# Nanobody recognition of ribosomal protein uL24

The target was the bacterial large ribosomal subunit protein uL24.

Target sequence: MPKAKKKTIEPVRIRLKKNDMIEVISGKEKGKTGKILKVVREKNQVVVEKVNMIKRHTRPSPTTGQGGIVEKEAPLHISKVMLICPKCAEASPFRLTQTAEGKKARVCRHCKELIDG

Starting nanobody, numbered sequentially rather than by an antibody scheme: QVQLVESGGGLVQAGGSLRLSCAASGFMNHNYDMAWFRRAPGKEREFVAAINWLIGKTYYADSVKGRFTISRDHAKNTVSLQMNSLRPEDTAVYYCAAGRPMHRLYGKEEGPDYWGQGTRVTVSA

Co-folded model of the target and the binder:
Amino acid sequence: MPKAKKKTIEPVRIRLKKNDMIEVISGKEKGKTGKILKVVREKNQVVVEKVNMIKRHTRPSPTTGQGGIVEKEAPLHISKVMLICPKCAEASPFRLTQTAEGKKARVCRHCKELIDG
Amino acid sequence: QVQLVESGGGLVQAGGSLRLSCAASGFMNHNYDMAWFRRAPGKEREFVAAINWLIGKTYYADSVKGRFTISRDHAKNTVSLQMNSLRPEDTAVYYCAAGRPMHRLYGKEEGPDYWGQGTRVTVSA
Repeated sequence: MPKAKKKTIEPVRIRLKKNDMIEVISGKEKGKTGKILKVVREKNQVVVEKVNMIKRHTRPSPTTGQGGIVEKEAPLHISKVMLICPKCAEASPFRLTQTAEGKKARVCRHCKELIDG
Repeated sequence: QVQLVESGGGLVQAGGSLRLSCAASGFMNHNYDMAWFRRAPGKEREFVAAINWLIGKTYYADSVKGRFTISRDHAKNTVSLQMNSLRPEDTAVYYCAAGRPMHRLYGKEEGPDYWGQGTRVTVSA
């Protein structure tokens, strides 16, 4: 007898988007907030404005010339951040739903409002 | 640490207007609600209005809806309360307060984390 067709399981996807406001919920940066500048999907990371700042010293060398100090936001794993709902301002989990037009939208689990509308 | 300094209190006739201001420090890139509470003589402190610093969502006690407006100014790092159509029952010491949204300042859990010293508002008949 042929085996029953296996259910397709959607892979876990990053549902955070550029320009989302997030709060850091763990680690040294806990409590800080910022806007997502970039989503690094292959590593499950986000780059957040003014959060997790690092400084690099570029040493002088024949190839680099003179060194310098560069500051930029280092990526954070998505497990360390949570969306701040634009409707209720709670750092809250969300779920996906489908609008009447058939588009996917995010719904805040705290206030039950559409995040994307 | 976090410091809150109120200003703008005073004496005003019923029907008049007054604008309170709260200068805040120590809130850089953190998610806080900023709020006004008041204490009338012989009464418990009560919630008046709140605004989320980051998102700007506002909340009002029923007794002040339509008369009071809370606003924020990121450039000045201030929160203001515009009080219009003042009544004698609005007479109180008004306090600026701040706390995390998960512990809503007007909710059923702990109160605000930080408080100002208060500014007195007197509304004469």

All structures and outcomes here were predicted, not measured, and real binding may differ.

## 1. K57R

Lys57, in the binder's CDR2, lay against target Lys87 and Cys88. With K57R, the nanobody was expected to be a weaker binder, so the starting design remained the parent, the best design so far. The variant could not be placed reliably on the target. Since arginine keeps the positive charge, its longer reach or broader tip may have been the problem.

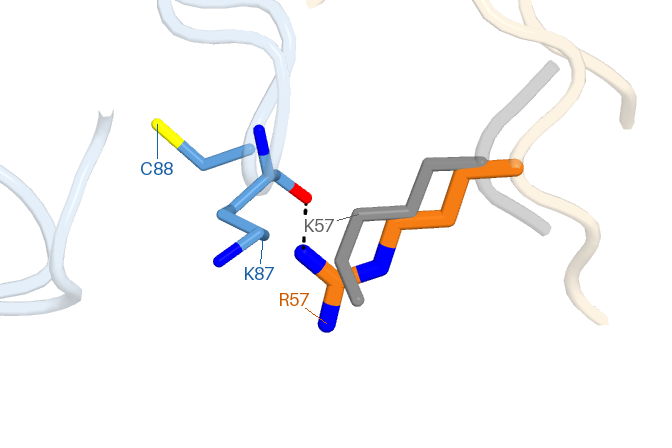
K57R, with the old side chain in gray, the new one in orange, and target Lys87 and Cys88 in blue. Here and below, any dashes link polar atoms that lie close in one sampled model; the text counts only contacts that most of the models share.

## 2. N52D

N52D put an acid in place of CDR2 Asn52, which touched target Ala89. A much weaker binder was expected, and its pose was uncertain. Aspartate has nearly the shape of asparagine, suggesting that a negative charge was unwelcome beside this target loop.

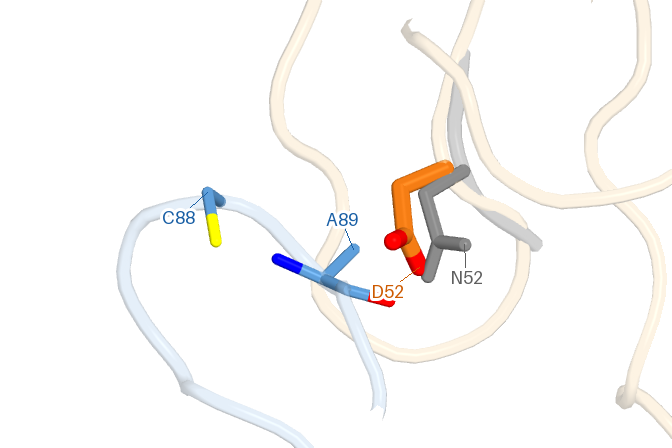
N52D overlaid on the parent's pose, with target Cys88 and Ala89.

## 3. N31S

N31S shortened CDR1 Asn31, which rested against target Ile84 and hydrogen-bonded to the backbone of Ala89. The variant was expected to be a weaker binder. No dependable structure emerged, but serine may have been too short to reach both partners.

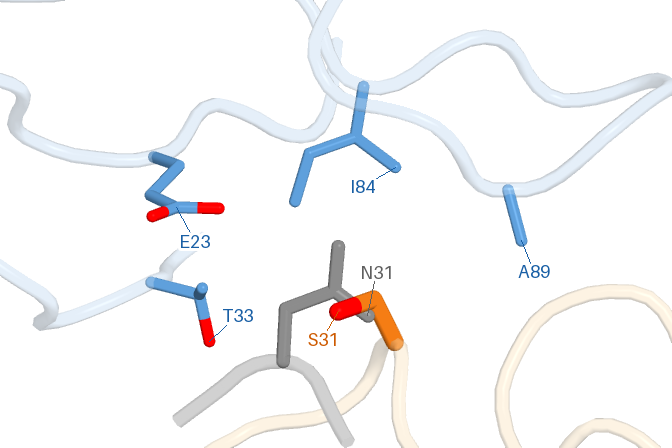
N31S near target Glu23, Thr33, Ile84 and Ala89.

## 4. I55W

Ile55 of CDR2 met a nonpolar target patch formed by Ile84, Pro86 and Ala89. Enlarging it through I55W was expected to give a far weaker binder. The new contacts were uncertain, though the rigid indole was plausibly too large for the space.

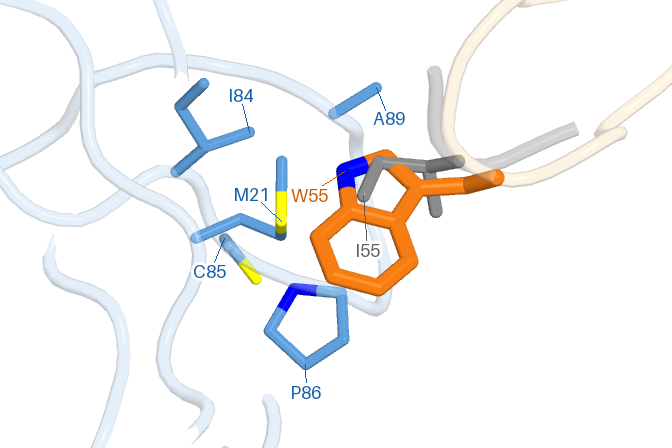
I55W near target Met21, Ile84, Pro86 and Ala89.

## 5. L54S

L54S placed a small polar residue at CDR2 Leu54, which leaned on target Thr33. The expectation was a weaker binder, with no well-defined placement. Loss of nonpolar surface against the target strand was a likely cause.

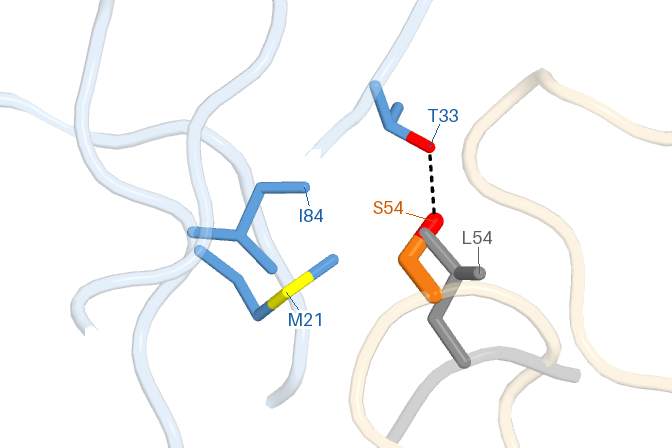
L54S near target Met21, Thr33 and Ile84.

## 6. N31I

N31I exchanged the binder's Asn31, a partner of target Ile84 and the Ala89 backbone, for a branched hydrocarbon. This variant was expected to be a much weaker binder. Its pose was unresolved, but isoleucine cannot make the amide's hydrogen bond, and added hydrophobicity apparently did not compensate.

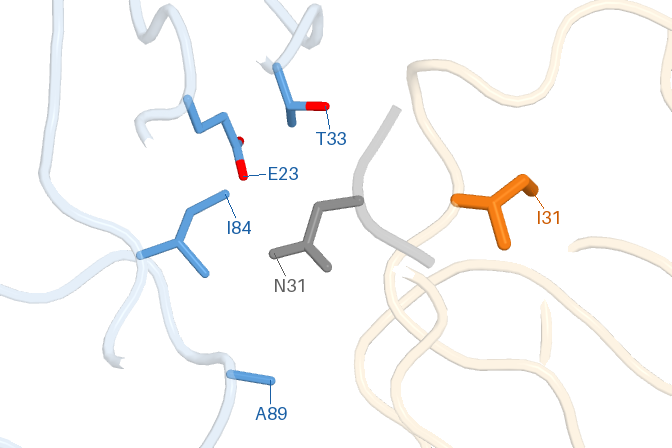
N31I overlaid on the parent's pose, with target Thr33, Ile84 and Ala89.

## 7. I55L

The mutation I55L moved the branch point of the binder side chain touching target Ile84, Pro86 and Ala89. An equally strong binder was expected, more or less, and the parent was retained. Leu55 still met Pro86 and Ala89 but no longer Ile84, suggesting that moderate size and nonpolar character mattered more than exact shape.

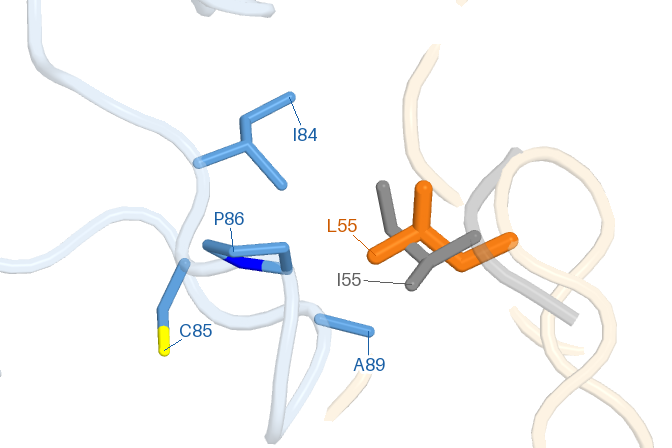
I55L beside target Ile84, Cys85, Pro86 and Ala89.

## 8. N31K

N31K introduced a long, positive side chain where the binder's Asn31 met target Ile84 and the Ala89 backbone. The result was expected to be a far weaker binder and could not be positioned with confidence. Lysine can donate hydrogen bonds, but its length and charge probably suited this site poorly.

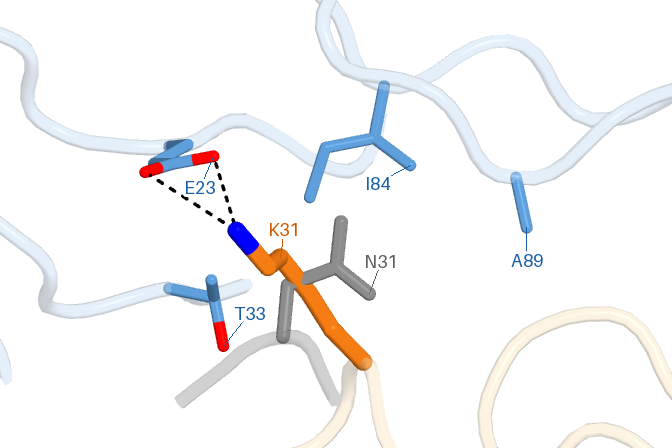
N31K near target Glu23, Thr33, Ile84 and Ala89.

## 9. N29W

Asn29 of CDR1 used its backbone to hydrogen-bond with both the backbone and the side chain of target Thr33. N29W was expected to make a much weaker binder, and no trustworthy pose was obtained. The bulky ring may have kept the binder's loop from approaching the target strand.

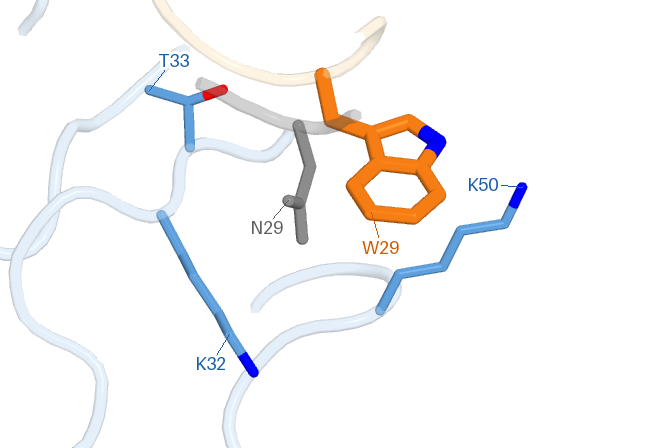
N29W near target Lys32, Thr33 and Lys50.

## 10. R104G

R104G removed the side chain of CDR3 Arg104, which hydrogen-bonded to the backbone of target Cys88 and formed a salt bridge with Glu90. A weaker binder was expected, its geometry left in doubt. Lost polar contacts could have been responsible, as could the flexibility that glycine gives a loop.

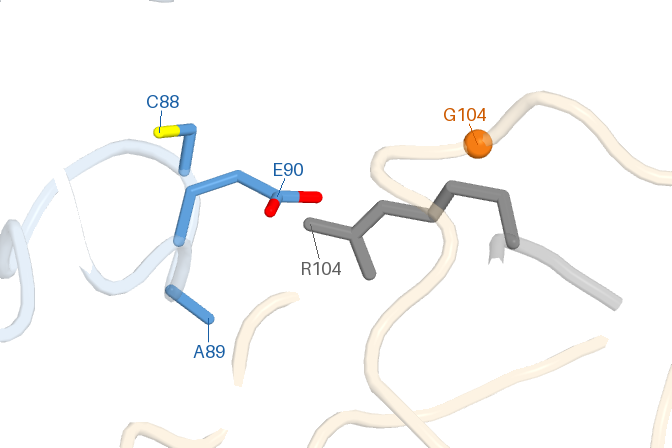
R104G overlaid on the parent's pose, with target Cys88, Ala89 and Glu90.

## 11. L54V

L54V shortened the binder's Leu54, next to target Thr33, while keeping it nonpolar. The variant was expected to be a stronger binder and became the parent.

Val54 touched target Met21 and Ile84 as well as Thr33, so its compact, branched shape may have nested better against the strands. The gain came even though binder Lys57 lost contact with target Cys88 and binder Arg104 lost its salt bridge to Glu90.

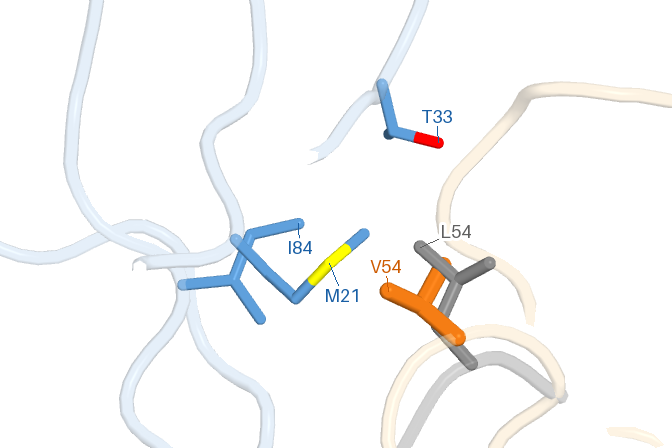
L54V beside target Met21, Thr33 and Ile84.

## 12. N31V

In the new parent, N31V replaced the binder amide that contacted target Ile84 and the Ala89 backbone. It was expected to yield a far weaker binder, with no reliable pose. Valine is close to asparagine in size, which pointed to the missing hydrogen bond more than to bulk.

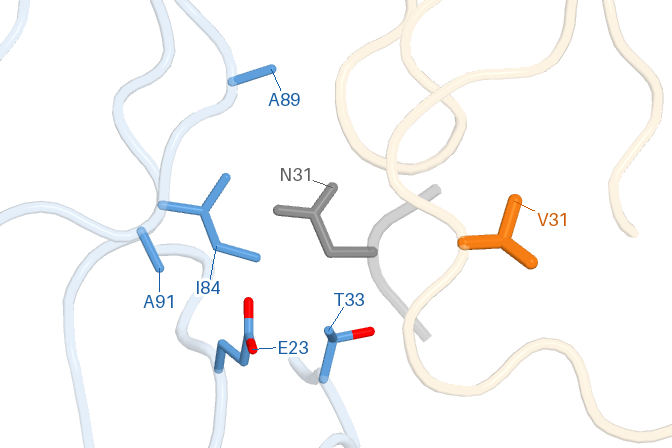
N31V overlaid on the parent's pose, with target Ile84, Ala89 and Ala91.

## 13. P112Y

P112Y altered CDR3 Pro112, which had no consistent contact with the target. A stronger binder was expected, and the mutation was carried forward alongside L54V.

Tyr112 made no lasting contact either. Elsewhere in CDR3, however, Pro101 now met target Ala89, while His103 touched target Cys88 and hydrogen-bonded through its own backbone to Glu90. Removing proline's constraint may have let the loop settle against the target, although tyrosine itself could also have contributed.

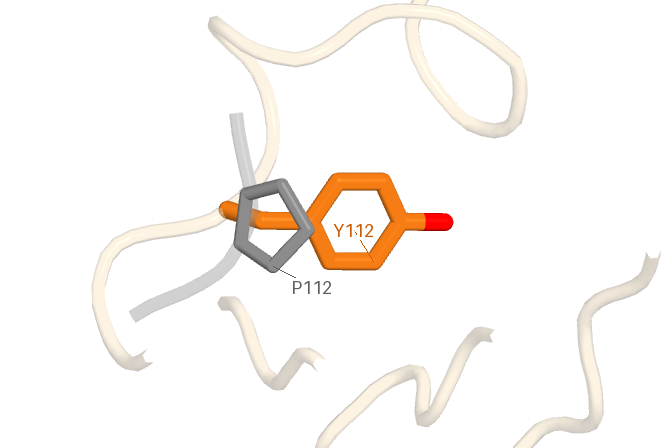
P112Y, with no target residue near enough to be drawn.

## 14. M102N

Met102 of CDR3 only grazed target Glu90, and M102N made it shorter and polar. This design was expected to be a stronger binder and took over as parent.

Asn102 was just as marginal a contact, but its neighbour His103 left target Cys88, lay against Glu90 and hydrogen-bonded to the backbone of target His110. The benefit again seemed indirect, arising from the arrangement of the loop.

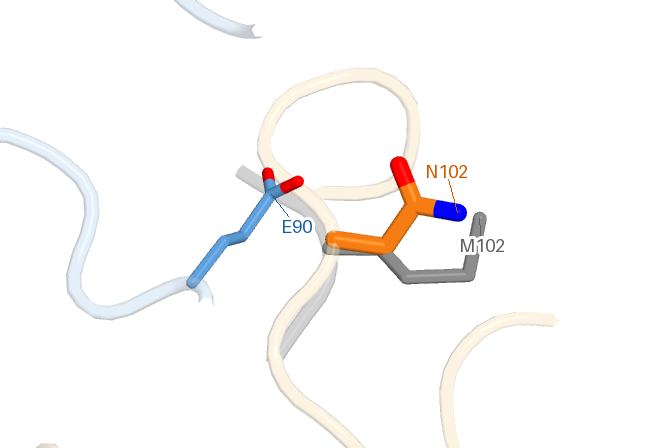
M102N near target Glu90.

## 15. N31L

N31L put leucine at the binder's Asn31, which adjoined target Ile84 and bonded to the Ala89 backbone. The expected result was a much weaker binder whose placement was unclear. Unlike valine and isoleucine, leucine does not branch next to the backbone, so loss of the amide was the likelier common cause.

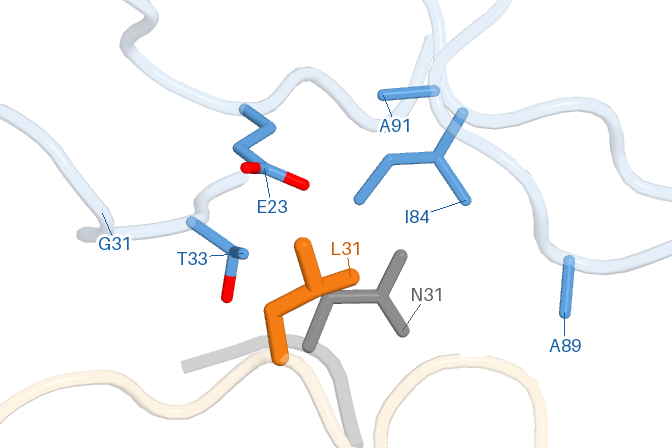
N31L overlaid on the parent's pose, with target Thr33, Ile84 and Ala89.

## 16. N29S

N29S trimmed the binder's Asn29, whose backbone bonded to target Thr33. The variant was expected to be a comparable binder and was not kept. Ser29 merely brushed target Gly31, without the Thr33 bonds, and binder Lys57 lost a hydrogen bond to the backbone of target Lys87. The contacts did not explain why these losses cost so little.

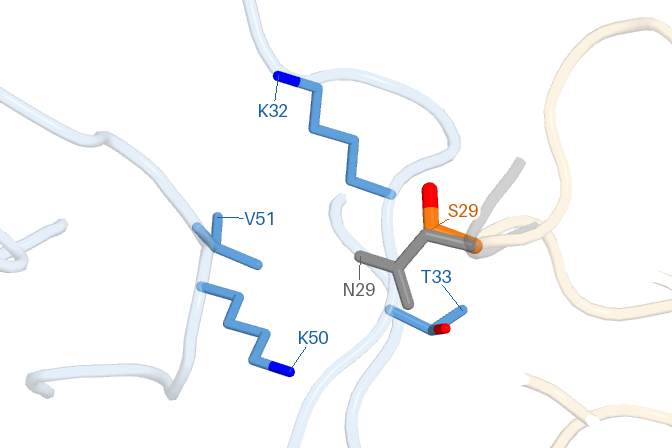
N29S near target Lys32, Thr33, Lys50 and Val51.

## 17. R100N

In the parent, CDR3 Arg100 formed a salt bridge with target Glu23. R100N removed its charge and was expected to produce a far weaker binder.

Asn100 had no stable partner, binder Pro101 parted from target Ala89, and binder His103 lost its hydrogen bonds to Glu90. Added contacts from binder Val54 to target Met21 and Ile84, and from Ile55 to Ile84, did not compensate. The salt bridge probably helped hold CDR3 in place.

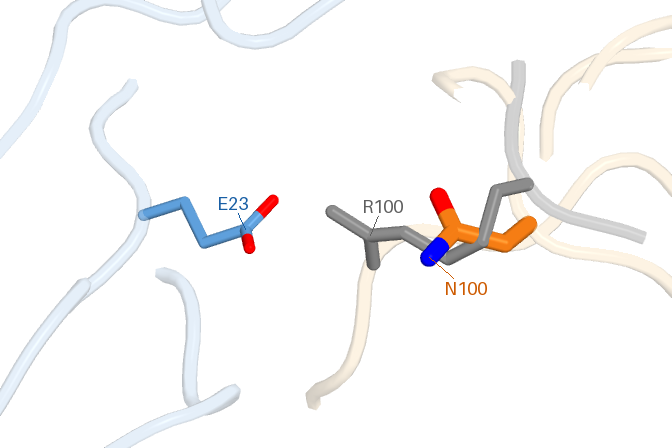
R100N near target Glu23.

## 18. N29D

N29D gave a negative charge to the binder position whose backbone paired with target Thr33. The variant was expected to be about as strong a binder as the parent, which stayed. Asp29 preserved the bonds to Thr33, consistent with a main-chain contact that tolerated a side chain of similar size.

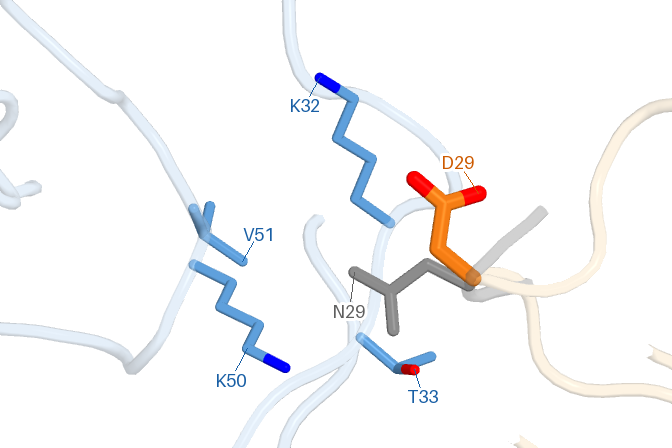
N29D near target Lys32, Thr33, Lys50 and Val51.

## The best design and what the target favored

The best design, reached in round 14, carried L54V/M102N/P112Y. It was expected to be a much stronger binder than the starting nanobody, and its interface was modelled with moderate confidence.

Final sequence: QVQLVESGGGLVQAGGSLRLSCAASGFMNHNYDMAWFRRAPGKEREFVAAINWVIGKTYYADSVKGRFTISRDHAKNTVSLQMNSLRPEDTAVYYCAAGRPNHRLYGKEEGYDYWGQGTRVTVSA

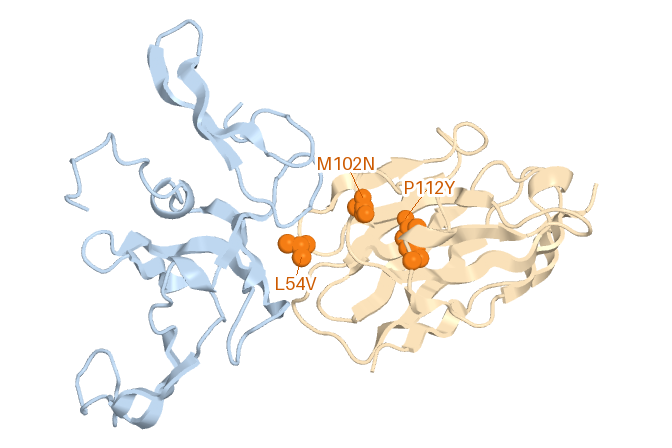
The final complex, with the target in pale blue, the binder in pale orange and the L54V/M102N/P112Y side chains as orange spheres.

The predictions favored a binder that engaged the target's Ile84 to Glu90 segment with compact nonpolar groups and hydrogen bonds to its backbone. Binder position 31 called for asparagine, touching Ile84 and bonding to Ala89; every replacement tried was expected to weaken binding. In CDR2, the preferred residues were neutral asparagine at 52, valine at 54, isoleucine or leucine at 55, and lysine at 57. Val54 retained only its Thr33 contact in the final model, so the reason for its advantage remained tentative. In CDR1, His30 lay against target Gly31 and Lys32, and position 29 accepted asparagine, serine or aspartate.

In CDR3, the predictions favored Arg100 opposite target Glu23, with Pro101 and His103 covering target Ala89, Glu90, His110 and Cys111. Binder Asn102 and Tyr112 appeared to support that arrangement indirectly. The hydrogen bond to the backbone of target Cys88 came from binder Tyr106 in the final model, rather than Arg104.

The changes to avoid in the binder, according to the predictions, were tryptophan at 29 or 55, loss of the amide at 31, an acid at 52 and loss of arginine at 100. Serine at 54, arginine at 57 and glycine at 104 were also disfavored, though less severely.